Q: A threonine on a helix lies amid the site where this nanobody meets its target, the actinomycete lysine N-acyltransferase MbtK.

The target sequence is: MTVSIRPFDPLKDAELIHPWVTHPKAAFWMMQDATLEDVVREYTGFVAHPHHHVFIGEVDGTPAFLMEKYDPSKLELVGLYDPLPGDVGMHFLVAPTDTPVHGFTRTVITAVMTELFADPATRRVVVEPDVSNKAVHALNEAVGFVPDREIQKPEKKALLSFCTREQFEAAVGDAA

The starting nanobody is: EVQLVESGGGLVQAGGSLRLSCVASGINVSTRILAWYRQPPGNERDWVATIVGDLLIYADSVKGRFTVSRDNAKNTLYLQMNSLEPEDTATYYCWDLKLDIWGQGTLVTVSS

Folding the sequences together gives this model.
Amino acid sequence: MTVSIRPFDPLKDAELIHPWVTHPKAAFWMMQDATLEDVVREYTGFVAHPHHHVFIGEVDGTPAFLMEKYDPSKLELVGLYDPLPGDVGMHFLVAPTDTPVHGFTRTVITAVMTELFADPATRRVVVEPDVSNKAVHALNEAVGFVPDREIQKPEKKALLSFCTREQFEAAVGDAA
Amino acid sequence: EVQLVESGGGLVQAGGSLRLSCVASGINVSTRILAWYRQPPGNERDWVATIVGDLLIYADSVKGRFTVSRDNAKNTLYLQMNSLEPEDTATYYCWDLKLDIWGQGTLVTVSS
């Protein structure tokens, strides 16, 4: 399986991701009612922000996931926890498919985490999934995330979770 | 001691091919997250490719031209570089994610 990750272009890629973010299975992405114009506007804002970055992931040459990274000391989590140097916030969304492949989402989050930790300055990845999103909690744990505490955001109650570089390697590396 | 030693760099004309090797000692390449980086002259290191088990991850700039592989029997990571361009000129390094260690690098020069 070959993955490549490229910067998101709101004018080129909004039409690509519109059916992803509006899909019923993407309820936790909170964009199910978005028009194409809404997607262009939101992601133009995201890519313009100096501390937020959006990428398209391709698997075997086909666009398959959306990846976002941000500085949690500047965005989304401000005032909700005490950030450490090297903390990087992350969101990802897998494209919907009628032909699901076993372990595909785990492969995607592994690729996302590998990309984040490819920057030596990244020491810890931070996620905050909805407390009710049990599938994501299990997935996060499988790649090394450790839950810390529940936090209350205006739009959801979230499970603040962290993954250090060492925890990620231990979870996905072969311990032979 | 863990050591990574790159080799196979050299001078090549645009459009040519080159295969780099990274021989590991003190770790087993089959069980590690390993990557290739490159540092163009006067610039910072750029990520090129990563291998995680059977997962191969490439920077967009090298997709379709470069291939990462490994030979577990020789404990060696490879970078096959095809359709080389002058902007591929750089010192190429292999990197172990867990230990955050680098090899000494091998210079690739692509002439126009």

How do they fit together?

A: Every structure and binding effect here comes from prediction, not measurement. Numbering is sequential along each chain, and all mutations are in the nanobody. Its CDR2 pairs with the target's N-terminal strand and covers the helix bearing that threonine, Thr114. CDR1 and CDR3 reach toward a second helix, around target Glu169.

Q: The first trial is Asp54→Tyr + Leu56→Ile, in CDR2. Asp54 grazes target Met1, and Leu56 forms backbone hydrogen bonds with target Met1 and Val3. Is affinity gained or lost?

A: Predicted affinity falls, so the start remains the incumbent, the best design so far. No reliable pose emerges. Either the ring or the new branching may disturb the strand pairing.

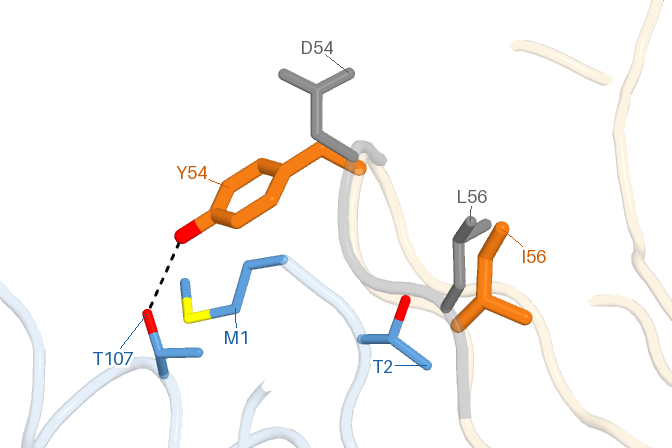
Leu56→Ile + Asp54→Tyr near target Met1, Thr2 and Thr107, with old side chains gray, new ones orange and target residues blue. In every panel, a dashed line is a polar contact in that particular model; only those that persist from model to model count as bonds in the text.

Q: In CDR3, Leu97 rests on target Arg165 and Asp100 skims target Pro120. What is the impact of Leu97→Met + Asp100→Gln?

A: Strongly positive in the prediction, and both carry forward. Met97 reaches target Thr114, Phe117, Arg165 and Phe168, while Gln100 meets Arg165. Flexible methionine may fit better between the helices, though neither mutation is isolated.

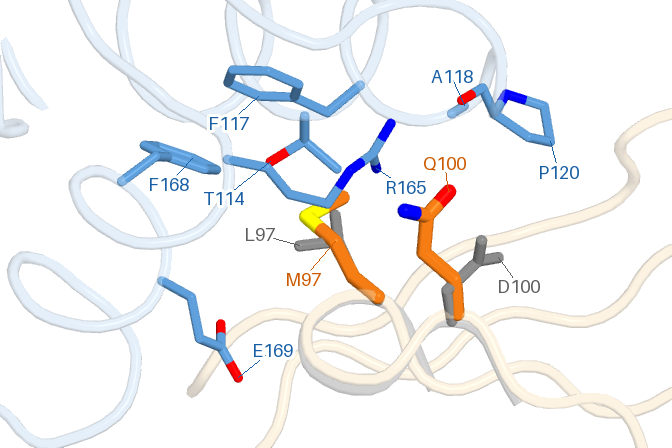
Leu97→Met + Asp100→Gln with target Thr114, Phe117, Pro120, Arg165 and Phe168.

Q: CDR2's Val52 touches target Thr114, while Tyr58 lies against target Thr2 and pairs with Val3's backbone. Does binding survive Val52→Asn + Tyr58→Phe intact?

A: Yes, modelled binding improves, making this the incumbent. Asn52 hydrogen-bonds to target Thr114, Phe58 keeps tyrosine's contacts, and binder Asp54 gains a backbone bond to target Met1. Giving the threonine a polar partner plausibly helps, but the mutations share the credit.

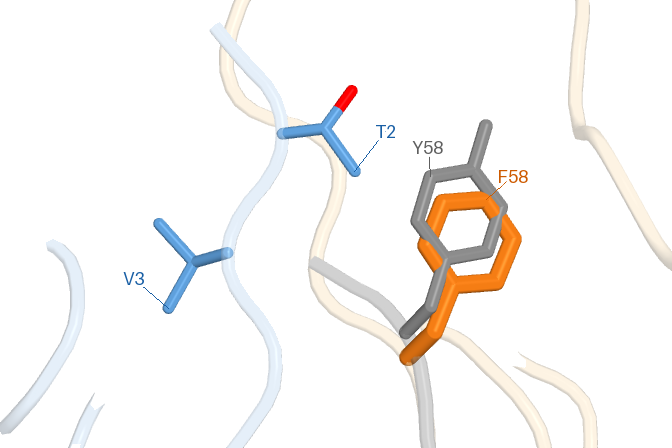
Tyr58→Phe beside target Thr2 and Val3.

Q: CDR1's Arg32 has no lasting target contact, and CDR2's Thr50 sits against target Thr114. Does Arg32→Thr + Thr50→Ser gain or lose affinity?

A: Neither; predicted affinity is about conserved, and the incumbent stays. Thr32 makes no steady contact either, and Ser50 only brushes target Thr114 and Ala118. Threonine's methyl apparently contributes little here.

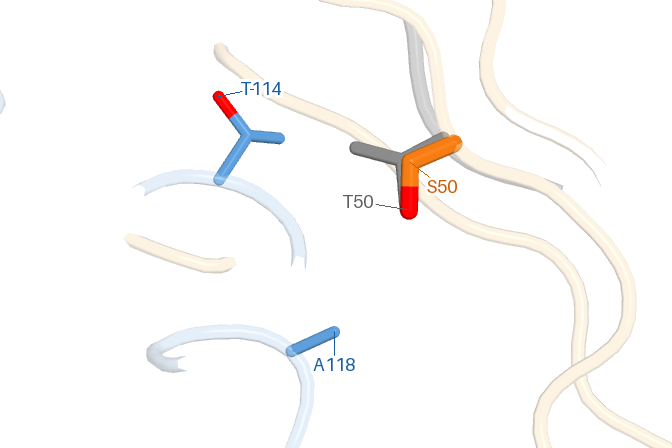
Thr50→Ser near target Thr114 and Ala118.

Q: CDR2's Ile57 nestles among target Val3, Ala111 and Thr114. How would you describe the impact of Ile57→Lys?

A: Severely negative, by prediction, and it is dropped. The complex has no dependable arrangement, probably because a charge would be buried in the largely nonpolar groove between strand and helix.

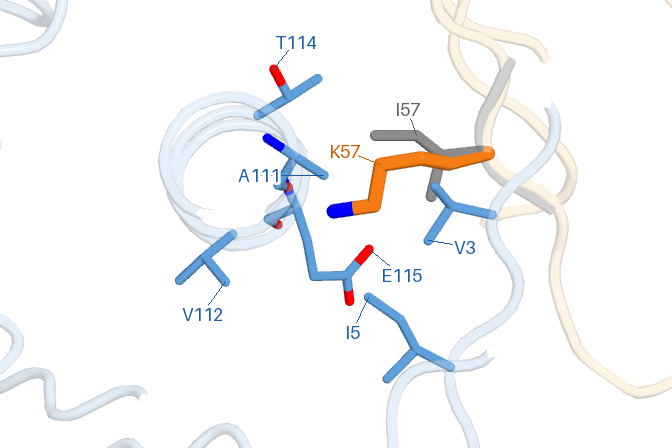
Ile57→Lys laid onto the earlier pose, with target Val3, Ala111 and Thr114.

Q: CDR1's Ile33 contacts target Phe168 and Gly173, and Met97 now contacts target Thr114, Phe117 and Glu169. Does binding withstand Ile33→Leu + Met97→Ile?

A: No, computed binding weakens sharply, and the incumbent holds. The variant cannot be placed with confidence. Both positions stay hydrophobic, so shape probably matters, though either mutation could be responsible.

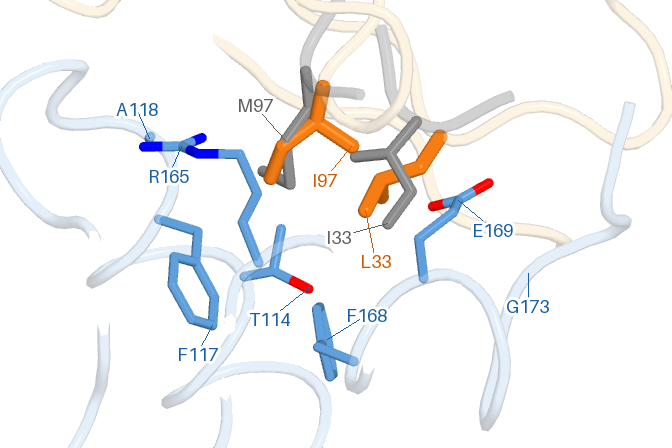
Met97→Ile + Ile33→Leu with target Thr114, Phe117, Phe168, Glu169 and Gly173.

Q: In the incumbent, Gln100 leans on target Pro120. Does Gln100→Met raise or lower affinity?

A: It lowers predicted affinity greatly, so glutamine stays. Met100 meets target Arg165, and binder Trp102 picks up Pro120. These contacts don't explain so large a loss.

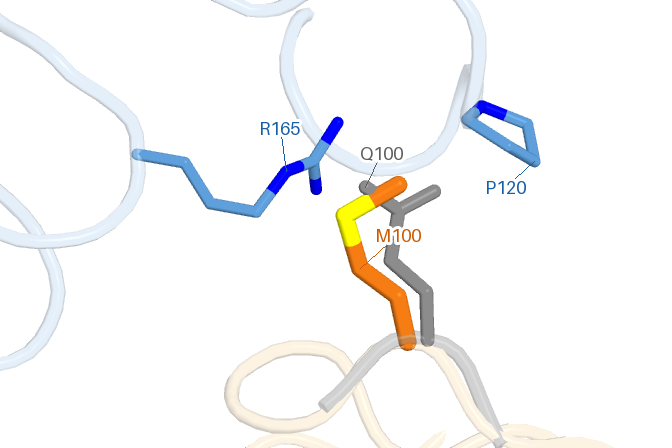
Gln100→Met near target Pro120 and Arg165.

Q: Thr50 still rests against target Thr114. What effect does Thr50→Ile have?

A: A positive one, the prediction says, and Ile50 joins the incumbent. It keeps the contact with target Thr114, while framework Trp47 regains one with target Ala118. Replacing a hydroxyl with a larger nonpolar group probably fills the space over the helix better.

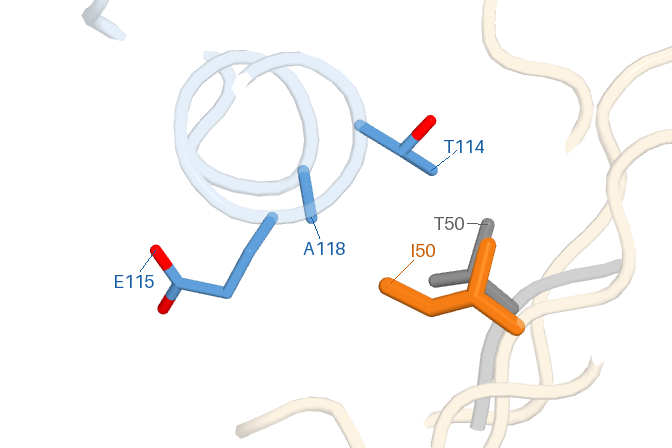
Thr50→Ile with target Thr114, Glu115 and Ala118.

Q: CDR2's Leu55 lies against target Val3, Thr110 and Ala111. Does binding come through Leu55→Phe intact?

A: No, modelled binding is much weaker, and leucine stays. Phe55 retains target Thr110 and Ala111 but trades Val3 for Met1. The rigid ring may be too bulky for this groove.

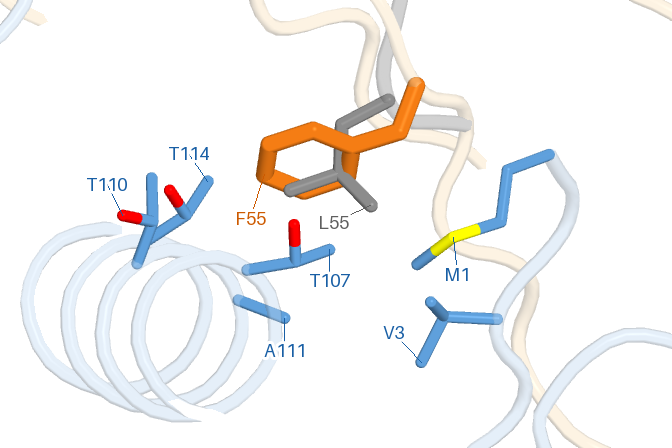
Leu55→Phe among target Met1, Val3, Thr110 and Ala111.

Q: Ile50 covers target Thr114, and CDR3's Trp95 covers target Ala118 and Pro120. Is affinity gained or lost with Ile50→Asp + Trp95→Leu?

A: Much of the predicted affinity is lost, and neither is kept. No convincing pose remains. Burying a carboxylate and removing a broad ring could each be costly.

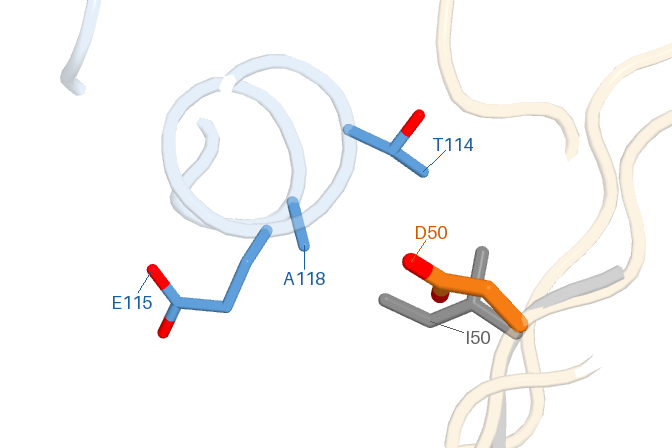
Ile50→Asp laid onto the earlier pose, with target Thr114, Glu115 and Ala118.

Q: Ile33 now only grazes target Thr114, Phe168 and Glu169, while Asn52 hydrogen-bonds to Thr114. What is the impact of Ile33→Thr + Asn52→Ser?

A: Strongly negative in the computation, so the incumbent stands. The binding arrangement becomes uncertain. Serine may be too short for the hydrogen bond, or threonine too small and polar at position 33.

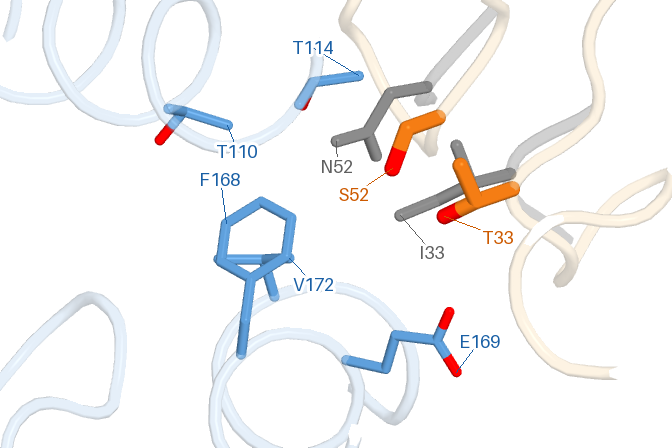
Asn52→Ser + Ile33→Thr laid onto the earlier pose, with target Thr114, Phe168 and Glu169.

Q: Leu55 touches target Val3, Thr110 and Ala111. CDR3's Lys98 has a backbone hydrogen bond with target Glu169 and a salt bridge to target Asp174. Does binding survive Leu55→Ile + Lys98→Arg?

A: Yes, predicted binding is essentially intact, though the incumbent stays. Ile55 shifts to target Met1, Thr107 and Thr110. Arg98 forms a salt bridge with target Glu169 and bonds to Asp174's backbone. Preserving aliphatic size at one position and positive charge at the other seems sufficient.

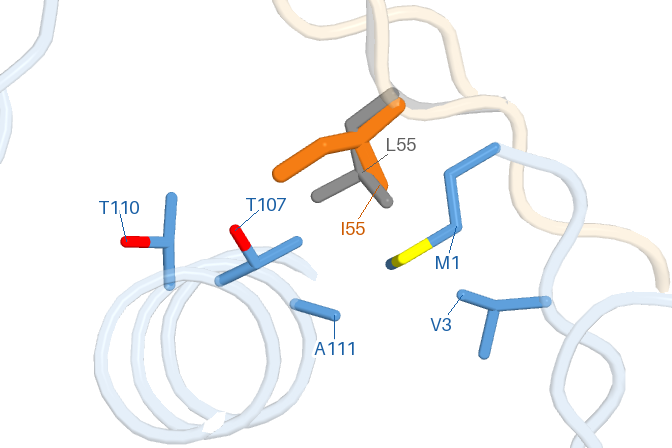
Leu55→Ile among target Met1, Val3, Thr107, Thr110 and Ala111.

Q: With Leu55 still against target Val3, Thr110 and Ala111, does Leu55→Asp gain or lose affinity?

A: It loses heavily in predicted affinity and is discarded. No trustworthy pose is found, likely because the groove offers nothing to compensate a carboxylate stripped of water.

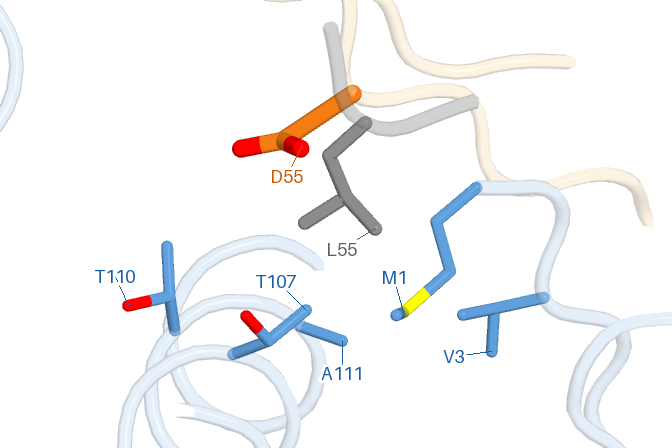
Leu55→Asp laid onto the earlier pose, with target Val3, Thr110 and Ala111.

Q: Asp54 pairs with target Met1's backbone, and Phe58 with Val3's while touching Thr2. How would you describe the impact of Asp54→Asn + Phe58→Tyr?

A: Negligible in the prediction, leaving the incumbent in place. Those contacts persist, and Tyr58 adds a backbone bond to target Ile5. Backbone pairing probably tolerates such similar side chains, which also hints that Asn52 drove the earlier gain.

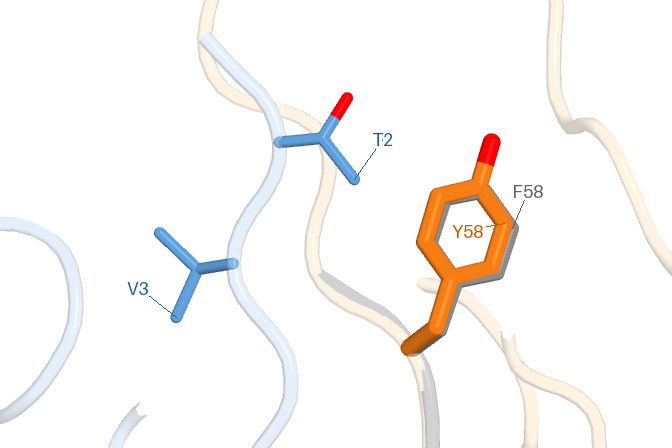
Phe58→Tyr beside target Thr2 and Val3.

Q: Leu55 meets target Val3, Thr110 and Ala111, and Met97 meets target Thr114, Phe117 and Glu169. Does binding hold up under Leu55→Phe + Met97→Leu?

A: No, computed binding drops steeply, and both are rejected. Phe55 again trades target Val3 for Met1, Leu97 trades target Thr114 for Arg165, and binder Asp54 loses its backbone bond. Phe55 alone was already very costly, so this says little about Leu97.

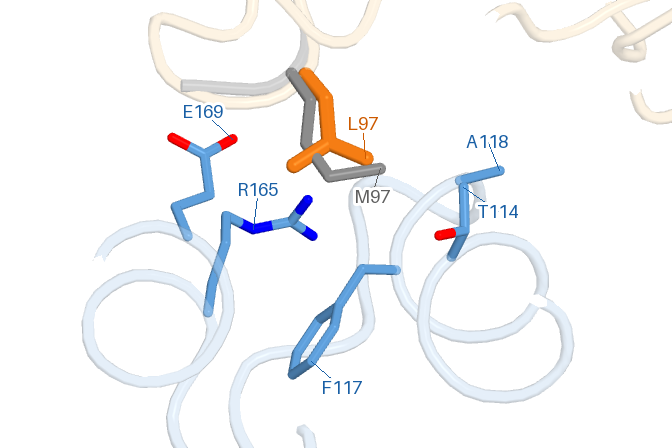
Met97→Leu with target Thr114, Phe117, Arg165 and Glu169.

Q: Ile33 lightly contacts target Thr114, Phe168 and Glu169. Is affinity gained or lost with Ile33→Arg?

A: Predicted affinity falls a long way, and isoleucine stays. The variant finds no credible pose. Despite the nearby glutamate, a long charged side chain probably cannot fit beside target Phe168.

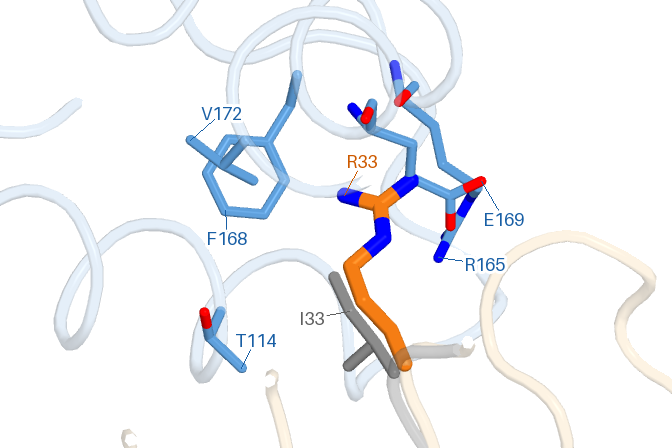
Ile33→Arg laid onto the earlier pose, with target Thr114, Phe168 and Glu169.

Q: Which design is best overall?

A: The one carrying Thr50→Ile + Val52→Asn + Tyr58→Phe + Leu97→Met + Asp100→Gln. Its interface is confidently modelled, and its predicted binding is far better than the start's.

Its sequence is: EVQLVESGGGLVQAGGSLRLSCVASGINVSTRILAWYRQPPGNERDWVAIINGDLLIFADSVKGRFTVSRDNAKNTLYLQMNSLEPEDTATYYCWDMKLQIWGQGTLVTVSS

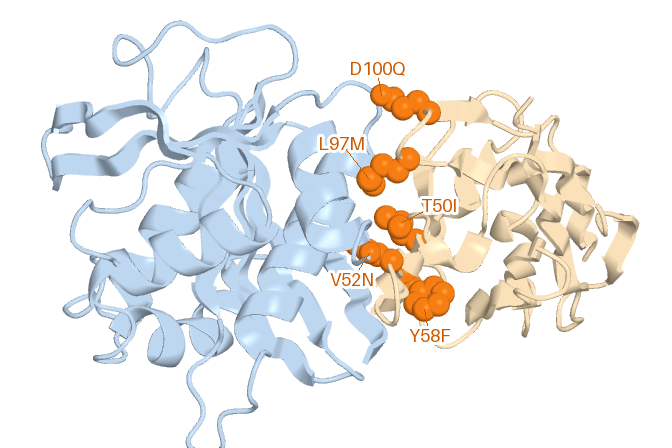
The whole final complex, target pale blue and binder pale orange, with side chains that differ from the start as orange spheres.

Q: What does this target want from a binder?

A: The predictions favor a CDR2 whose backbone, at positions 54, 56 and 58, pairs with target Met1 and Val3. Beside it, they favor aliphatic side chains in the groove: leucine or isoleucine at 55 and isoleucine at 57. Target Thr114 suits a nonpolar neighbor, Ile50, and probably a hydrogen-bond partner, Asn52.

In CDR3, the favored design has Trp95 over target Ala118 and Pro120, Met97 against target Phe117, and Gln100, although the support for 95 and 97 comes only from paired mutations. Position 98 takes lysine or arginine facing target Glu169 and Asp174.

The predictions argue against aspartate or phenylalanine at 55, lysine at 57, arginine at 33 and methionine at 100. Ile33 is best left alone despite its light contacts, since every variant that replaces it fares much worse in prediction.